An isoleucine sits at the very end of the target chain, and in the starting model a nanobody gathers around it. The target is a Syndetin C-terminal domain-containing protein from flowering plants (Mesangiospermae), possibly just one domain of it. Every structure and outcome here is computed, and none is measured in an experiment.

Target sequence: MWMQHACQIQDLLLEYGLEIVAETLIEGLSHVRRCTDEGRALMSLDLQVLINGLQHFVSINVKPKLQTVETFVKAYYLPETEYVHWARSHPEYSKTQVIGLVNLVAMTKSWKRKIRLEVLEKIEASVI

Starting nanobody: QVQLQESGGGLVQAGGSLRLSCAASGHGFIIEAGGWFRQAPGKEREFVGAIRWSTGRTSYADSVKDRFTISRDNAKNTVYLEMNNLKPEDTAVYYCAARVRVPSGGGGYREEKYWGQGTQVTVSS

Modelled complex:
């Protein structure tokens, strides 16, 4: 009886801990100022290494709990015309996290200033 | 704690109108933005529109532009969604969302997001 309750509590604590890890990673990624396409791909690989490593220590599935991080990493590769729709579709990210990602991408891929400002303005008006 | 409560949903015939309300209640908060999302069965939740509280500036998804209007009543801490010329494709659960600024306990403020429980809108043909 108590072992079953202890296992349920342990799983809830582990799920909460993974949610904190995910938020911490997204927050950190949102402050990245410089990146290359290869560097972003390495981040994706590093995330898979982290998922596999964490999976050795827990019985719950790690990958679904870190899905928001993978989605944030992969959004770097979106065409500039897709960021407003993406931001509207992912309310799990904060406004500052989305703006941080768009600023990184706009700088790295040398978006025209008018386009960058227009995308950021639409995101600001659209993100809750 | 802040709570959001939607009202005004229901059944309406195509071409009809509905007005949804979302009242925010609680202590010690300032609304910075309000908005609406919707989710049809078997589909992902989608953005409908948003309003900036201080300026009243609105933003809408293309699918509802010119048919839906978002407004707010600052005195009542309420955001509205006025839906006109409704179509069967508008059938969904409509969720209110708000970003608010609340005291953080250290003398400053933090931003929090809150969601309502949803209200069903059904548009029959």
């Amino acid at each position: 009886m108590w072992m079953q309750h202890a296992c349920q509590i342990q799983d809830l604590l582990l799920e909460y801990g993974l949610e904190i890890v995910a938020e911490t990673l997204i927050e950190g990624l949102s402050h990245v100022r410089r990146c290359t396409d290869e560097g972003r791909a390495l981040m994706s690989l590093d995330l898979q290494v982290l998922i596999n490593g964490l999976q050795h220590f827990v019985s719950i599935n790690v990958k679904p709990k870190l899905q928001t991080v993978e989605t944030f990493v992969k959004a770097y590769y979106l065409p500039e015309t897709e960021y407003v729709h993406w931001a509207r579709s992912h309310p799990e990210y904060s406004k500052t996290q989305v703006i941080g990602l768009v600023n990184l991408v706009a700088m790295t891929k040398s978006w025209k200033r008018k386009i960058r400002l227009e995308v950021l303005e639409k995101i600001e008006a659209s993100v809750i | 704690q802040v709570q959001l409560q939607e009202s005004g949903g229901g059944l309406v015939q195509a071409g009809g109108s509905l007005r949804l309300s979302c009242a925010a209640s609680g202590h010690g908060f300032i609304i910075e933005a309000g908005g609406w999302f919707r989710q049809a069965p078997g589909k992902e939740r989608e953005f409908v529109g948003a309003i900036r509280w201080s300026t009243g500036r609105t933003s809408y998804a293309d699918s509802v532009k010119d048919r839906f209007t978002i407004s707010r009543d600052n005195a009542k801490n309420t955001v509205y969604l006025e839906m006109n010329n409704l179509k069967p494709e508008d059938t969904a659960v409509y969720y209110c969302a708000a970003r608010v600024r609340v005291p953080s306990g250290g003398g400053g403020y933090r931003e929090e997001k809150y969601w309502g429980q949803g209200t069903q809108v059904t548009v029959s043909s």

Numbering runs sequentially along each chain, not by an antibody scheme. The nanobody's framework lays Phe37 against target Pro91 and the terminal Ile128, Phe47 against target Arg88 and Ser126, and Trp115 against Pro91, while CDR2 and CDR3 supply the polar contacts. Each mutant is made from, and compared with, the best nanobody so far, the incumbent.

What happens with G34L, G35P and A98L? Predicted binding is weaker. Binder Gly34 and Gly35 in CDR1 and Ala98 in CDR3 only graze target Ile128, and the mutant cannot be placed reliably. Proline may strain the backbone, but the three effects cannot be separated.

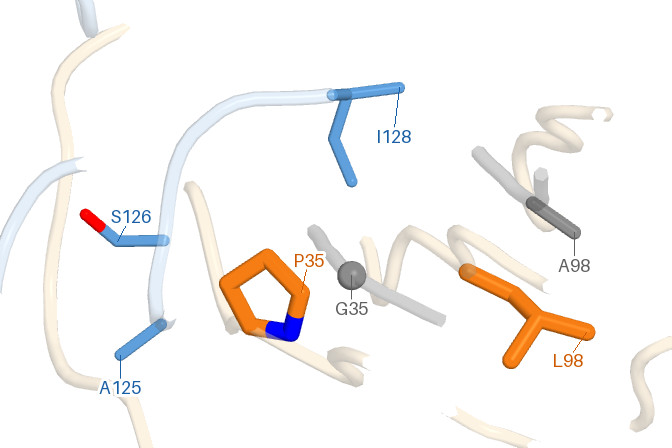
G35P and A98L near target Ala125, Ser126 and Ile128, with old side chains gray, new ones orange and target residues blue. Here and below, any dashes link polar atoms that lie close in one sampled model; a bond that most other predictions lack is treated as absent in the text.

How do the ring side chains of G34Y, R52H and R99F fare? They are strongly disfavored by the calculation. In the incumbent, CDR2 Arg52 forms a salt bridge with target Glu124 and hydrogen-bonds to its backbone, while CDR3 Arg99 rests against target Ile128. No convincing complex remains, perhaps because two arginines go at once.

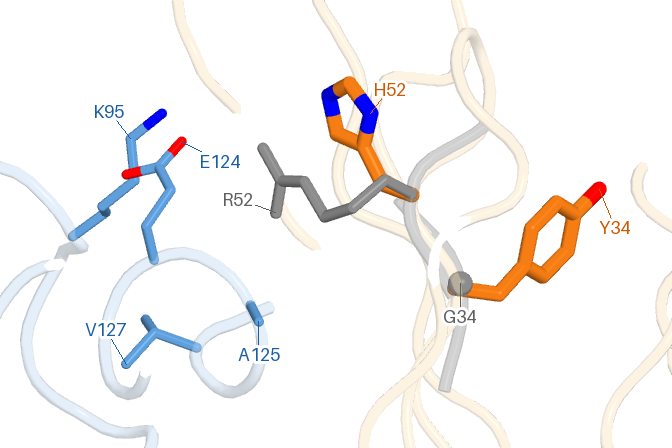
R52H and G34Y laid onto the earlier pose, with target Lys95, Glu124, Ala125 and Val127.

What about G34T, G35D and A98P? This set is predicted to be very harmful. Three light contacts with target Ile128 give way to an uncertain pose. Such faint contacts explain little, though aspartate or proline could disturb the nanobody's own fold.

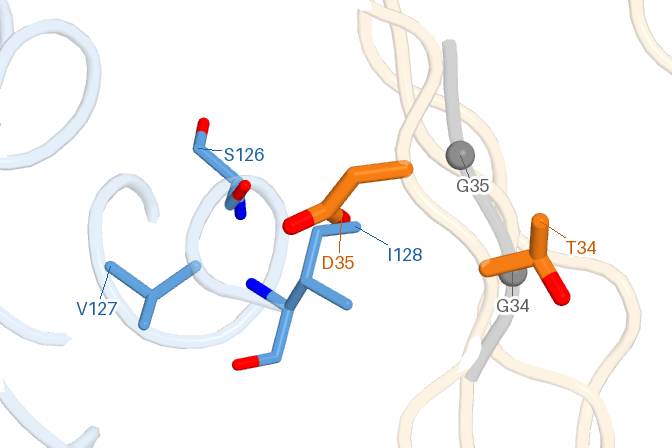
G34T and G35D overlaid on the earlier pose, beside target Ser126, Val127 and Ile128.

Where do R57H, S59A and K113G lead? Predicted binding is much weaker. In CDR2, Arg57 pairs with target Glu121, and Ser59 touches target Ala125 and hydrogen-bonds to Ser126. CDR3 Lys113 bonds to the target backbone at Pro91, Tyr93 and Ile128. Glycine has no such reach, which may help explain why the mutant finds no dependable position.

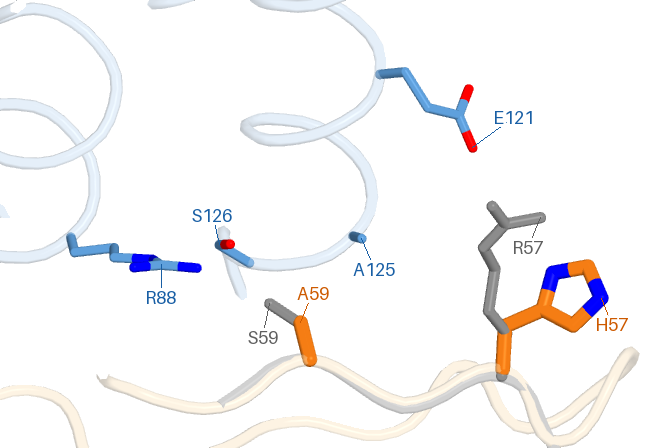
S59A and R57H on the earlier pose, with target Arg88, Glu121, Ala125 and Ser126.

What do A33V, E111D and K113R bring? Predicted binding is much stronger, and this mutant becomes the incumbent. Binder Ala33 in CDR1 and Glu111 in CDR3 have no lasting contacts, whereas Val33 meets target Ser126 and Asp111 forms a salt bridge with target Lys95. Arg113 keeps the bonds to the target backbone at Pro91 and Tyr93, loses the one to Ile128, and lies against Ser94 and Ile128. Its broad guanidinium group plausibly suits this loop.

Nearby, binder Arg99 gains contact with target Lys95 and takes over from Arg52 in bonding to the Glu124 backbone. Binder Arg52 now pairs with target Glu121, and Phe47 leaves target Ser126. The credit belongs to the three changes jointly.

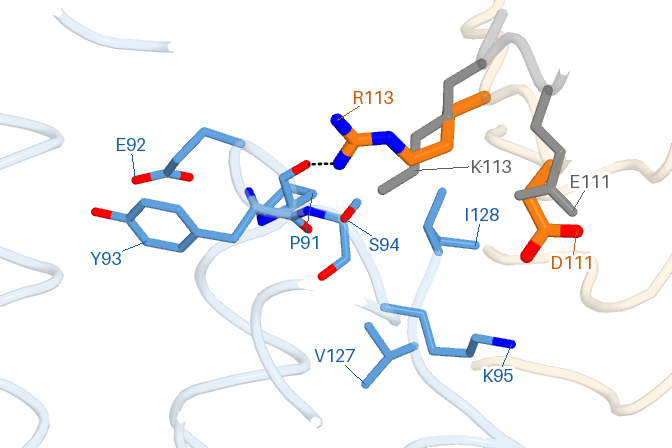
K113R and E111D beside target Pro91 through Lys95, Val127 and Ile128.

Suppose we make S59A, R99E and R113E, reversing two charges? The result is predicted to be severely damaging. Binder Ser59 now hydrogen-bonds to target Arg88, and both arginines hold the target backbone, Arg99 at Glu124 and Val127. Glutamate cannot donate such bonds, a likely reason that no trustworthy pose emerges.

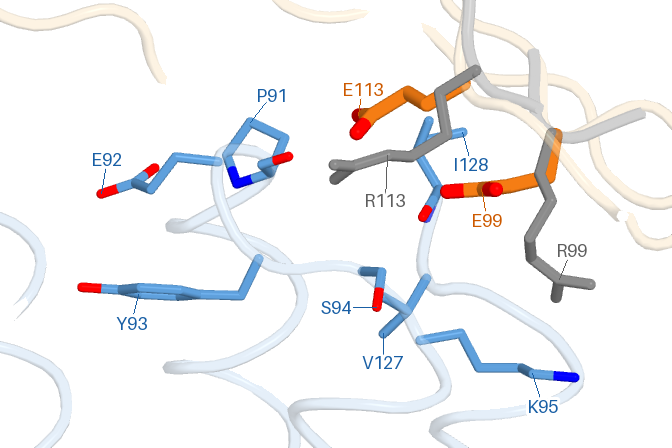
R99E and R113E on the earlier pose, with target Pro91 through Lys95, Val127 and Ile128.

How does the site respond to G34S, I51L and S59L? The calculation heavily disfavors them. Binder Gly34 and CDR2 Ile51 merely brush target Ile128 and Ala125, respectively. Leucine at binder position 59 cannot keep the bond to target Arg88 and may crowd it, although the mutant's placement is too uncertain to tell.

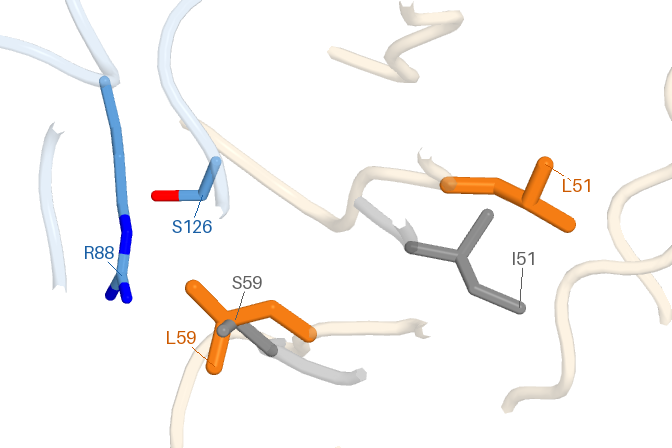
S59L and I51L with target Arg88 and Ser126.

And T55D, S59A and S104Y? They are predicted to be beneficial, and all three pass into a new incumbent. Binder positions 55 in CDR2 and 104 in CDR3 make no persistent contact before or after. Ala59 gives up the hydrogen bond and only skims target Arg88 and Ser126. That bond appears dispensable, but the contacts do not explain the gain.

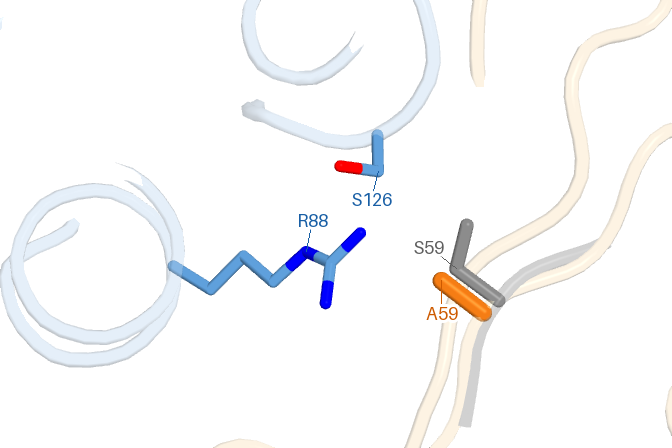
S59A beside target Arg88 and Ser126.

What follows from V33A, R57Q and D111S? Predicted binding is far weaker, with no settled pose. The changes trim the valine touching target Ser126 and remove the charges paired with target Glu121 and Lys95. Any of these losses, or their sum, could be responsible.

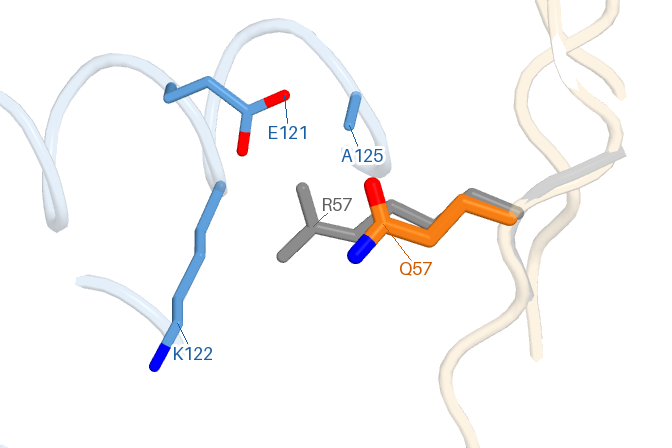
R57Q laid onto the earlier pose, near target Glu121, Lys122 and Ala125.

Do A50Q, R57K and R99H suit this surface? They are predicted to be highly deleterious. CDR2 Ala50 sits against target Ser126, where glutamine may not fit. Lysine could still pair with target Glu121, but histidine probably falls short of the backbone that binder Arg99 reaches. There is no reliable model of the complex to check this against.

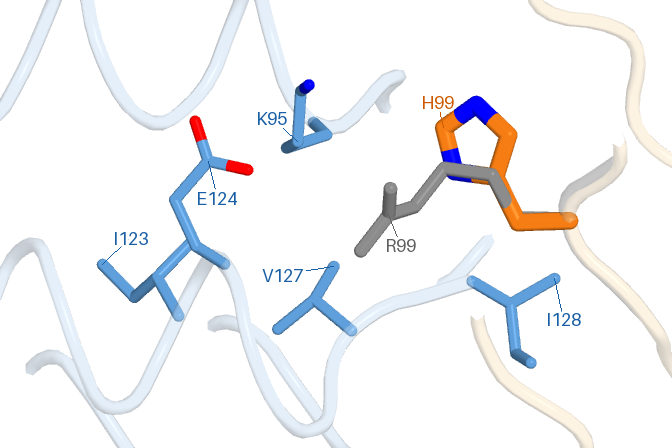
R99H on the earlier pose, among target Lys95, Ile123, Glu124, Val127 and Ile128.

What would you expect of G34F, I51L and D111S? They are predicted to be roughly neutral, so the incumbent stays. None of the new side chains holds a steady contact, and the salt bridge to target Lys95 disappears. Binder Trp115 meanwhile replaces Ala97 against target Ile128. In this combination the bridge seems expendable, and bulk at binder position 34 is not necessarily a problem.

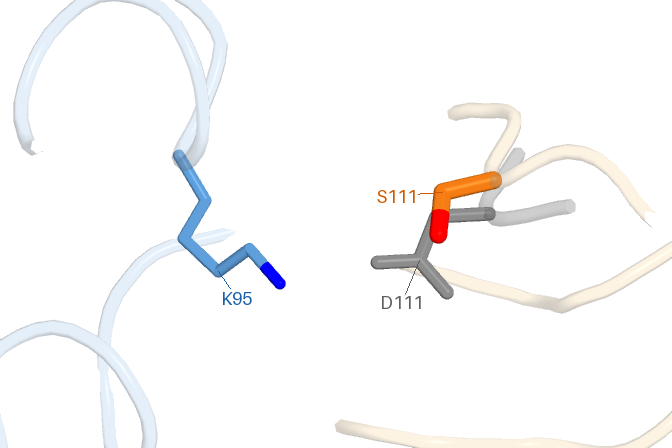
D111S beside target Lys95.

How about A50N, A59M and R99A? This mutant is sharply disfavored by the calculation and has no clear docking position. Two small binder residues near target Ser126 grow, while the arginine that bonds to target Glu124 and Val127 shrinks to alanine. Crowding and lost hydrogen bonds are both plausible causes.

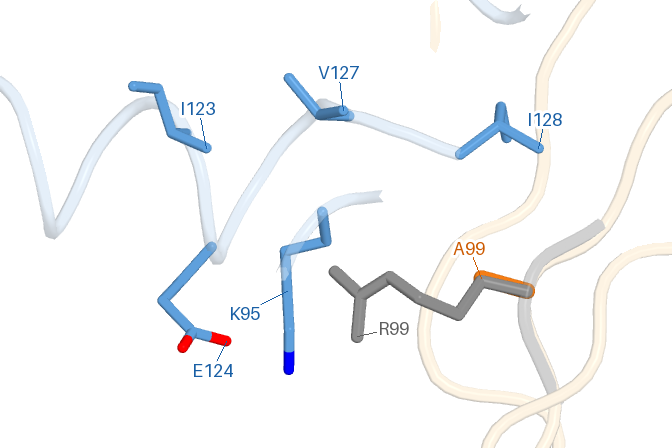
R99A overlaid on the earlier pose, with target Lys95, Glu124, Val127 and Ile128.

What if R52N, R57H and R99G replace three arginines? Predicted binding is very much weaker. Binder Arg52 and Arg57 both pair with target Glu121, so that acid loses its partners just as Arg99's backbone bonds vanish. The combined loss may be why no credible pose is found.

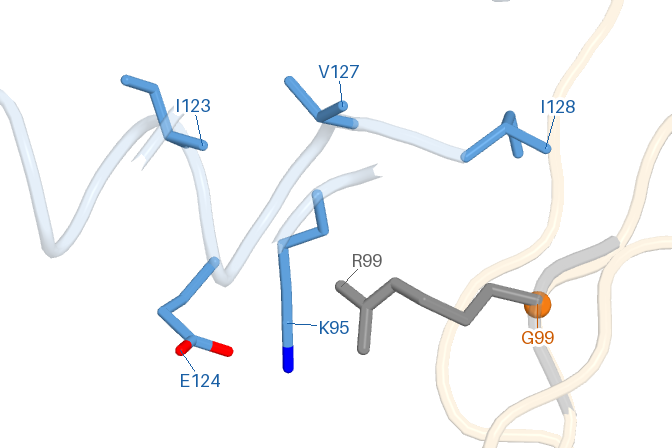
R99G on the earlier pose, near target Lys95, Glu124, Val127 and Ile128.

What comes of G35T, R99P and R113Y? They are predicted to be very damaging, leaving the complex poorly defined. Binder Gly35, Arg99 and Arg113 all lie by target Ile128. Proline donates no hydrogen bond and tyrosine offers only a hydroxyl, so the arginines' hold on the target backbone is probably lost.

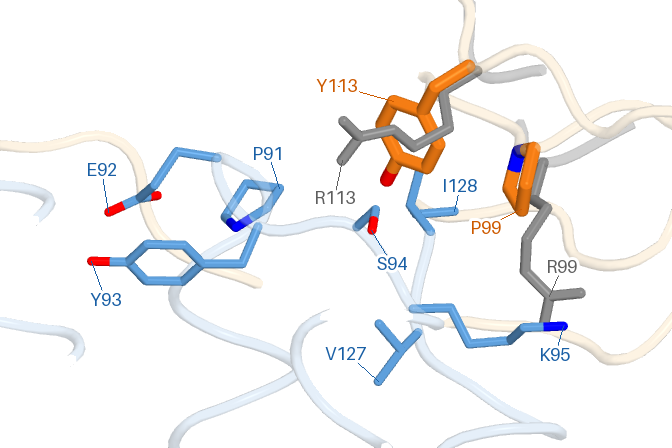
R113Y and R99P on the earlier pose, with target Pro91 through Lys95, Val127 and Ile128.

Where do I51T, R52F and A97L take the nanobody? Predicted binding is weaker, and the pose changes. In the incumbent, Arg52 meets target Glu121 and Ala125, and CDR3 Ala97 touches target Ile128. In the mutant, Phe52 lies on target Gln48, Val49 and Asn52, Leu97 grazes target Leu42 and Leu45, and Thr51 has no regular partner. The larger hydrophobic groups may fit the original site poorly.

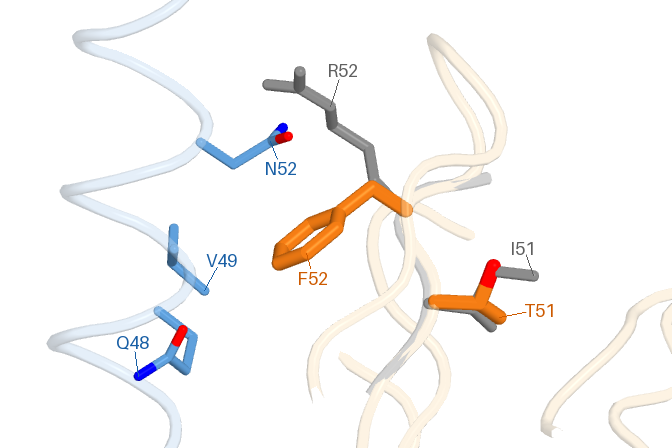
R52F and I51T by target Gln48, Val49 and Asn52, with the old binder laid onto the new pose.

What is the effect of R52S, A98T and G107N? They are predicted to be advantageous, and the mutant takes over as incumbent. Binder Ser52 loses the salt bridge to target Glu121 but stays against Ala125, which binder Val33 now reaches too. In CDR3, Thr98 brushes target Ile128 as alanine does, and position 107 remains without steady contact. A smaller residue at 52 may let the target helix settle closer, though no mutant isolates that change.

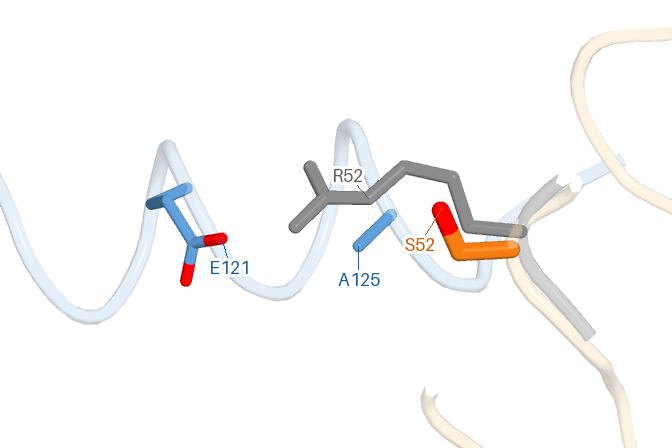
R52S with target Glu121 and Ala125.

How do V33T, G34A and D111E compare? Predicted binding is far weaker, and the pose becomes unreliable. Binder Val33 contacts target Ala125, Ser126 and Ile128, a largely nonpolar patch where threonine's hydroxyl may be unwelcome. The methyl added at binder position 34, or the longer acid facing target Lys95, could also contribute.

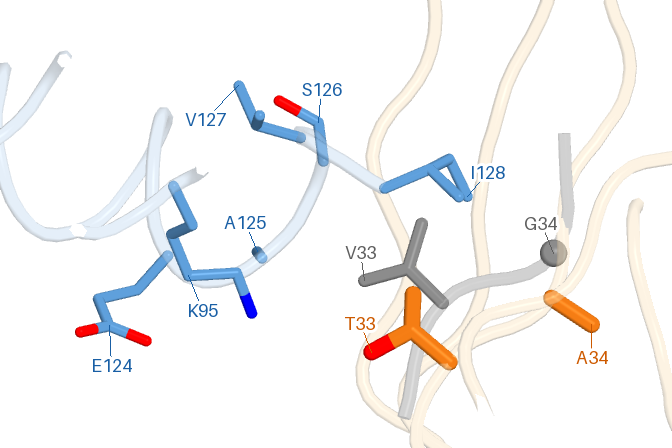
V33T and G34A with target Lys95 and Glu124 through Ile128.

The best design carries A33V, R52S, T55D, S59A, A98T, S104Y, G107N, E111D and K113R. Its interface is modelled with confidence, and its predicted binding is much stronger than that of the starting nanobody.

Final sequence: QVQLQESGGGLVQAGGSLRLSCAASGHGFIIEVGGWFRQAPGKEREFVGAISWSDGRTAYADSVKDRFTISRDNAKNTVYLEMNNLKPEDTAVYYCATRVRVPYGGNGYRDERYWGQGTQVTVSS

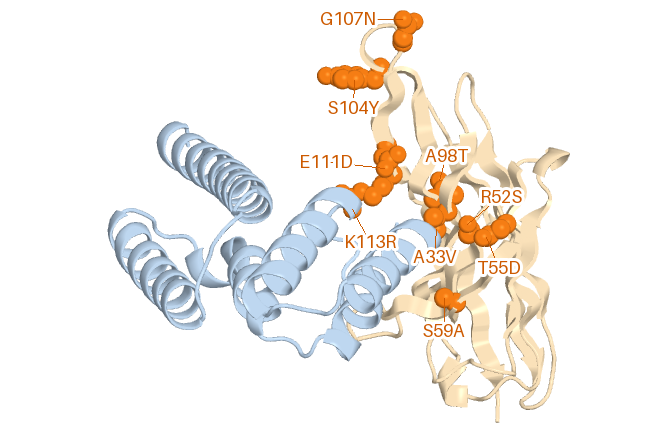
The whole final complex, with the target pale blue, the binder pale orange and side chains that differ from the start as orange spheres.

What, then, does this target want? The predictions favor a nonpolar cradle for its tail and Pro91, built from binder Val33, Phe37, Ala50, Ala97 and Trp115, with Phe47 against target Arg88. They favor arginines at binder positions 99 and 113, donating hydrogen bonds to the target backbone. Binder Arg57 supplies a positive charge for target Glu121, and Asp111 a negative one for target Lys95, though the latter can be spared in one combination. Small side chains are preferred at binder positions 50, 52 and 59, beside target Ala125 and Ser126.

The calculation disfavors mutants that replace binder Val33, Gly35, Arg57, Arg99 or Arg113, enlarge positions 50, 59 or 97, or put a ring at 52. Because every change is tested alongside others, these preferences are inferred from combinations.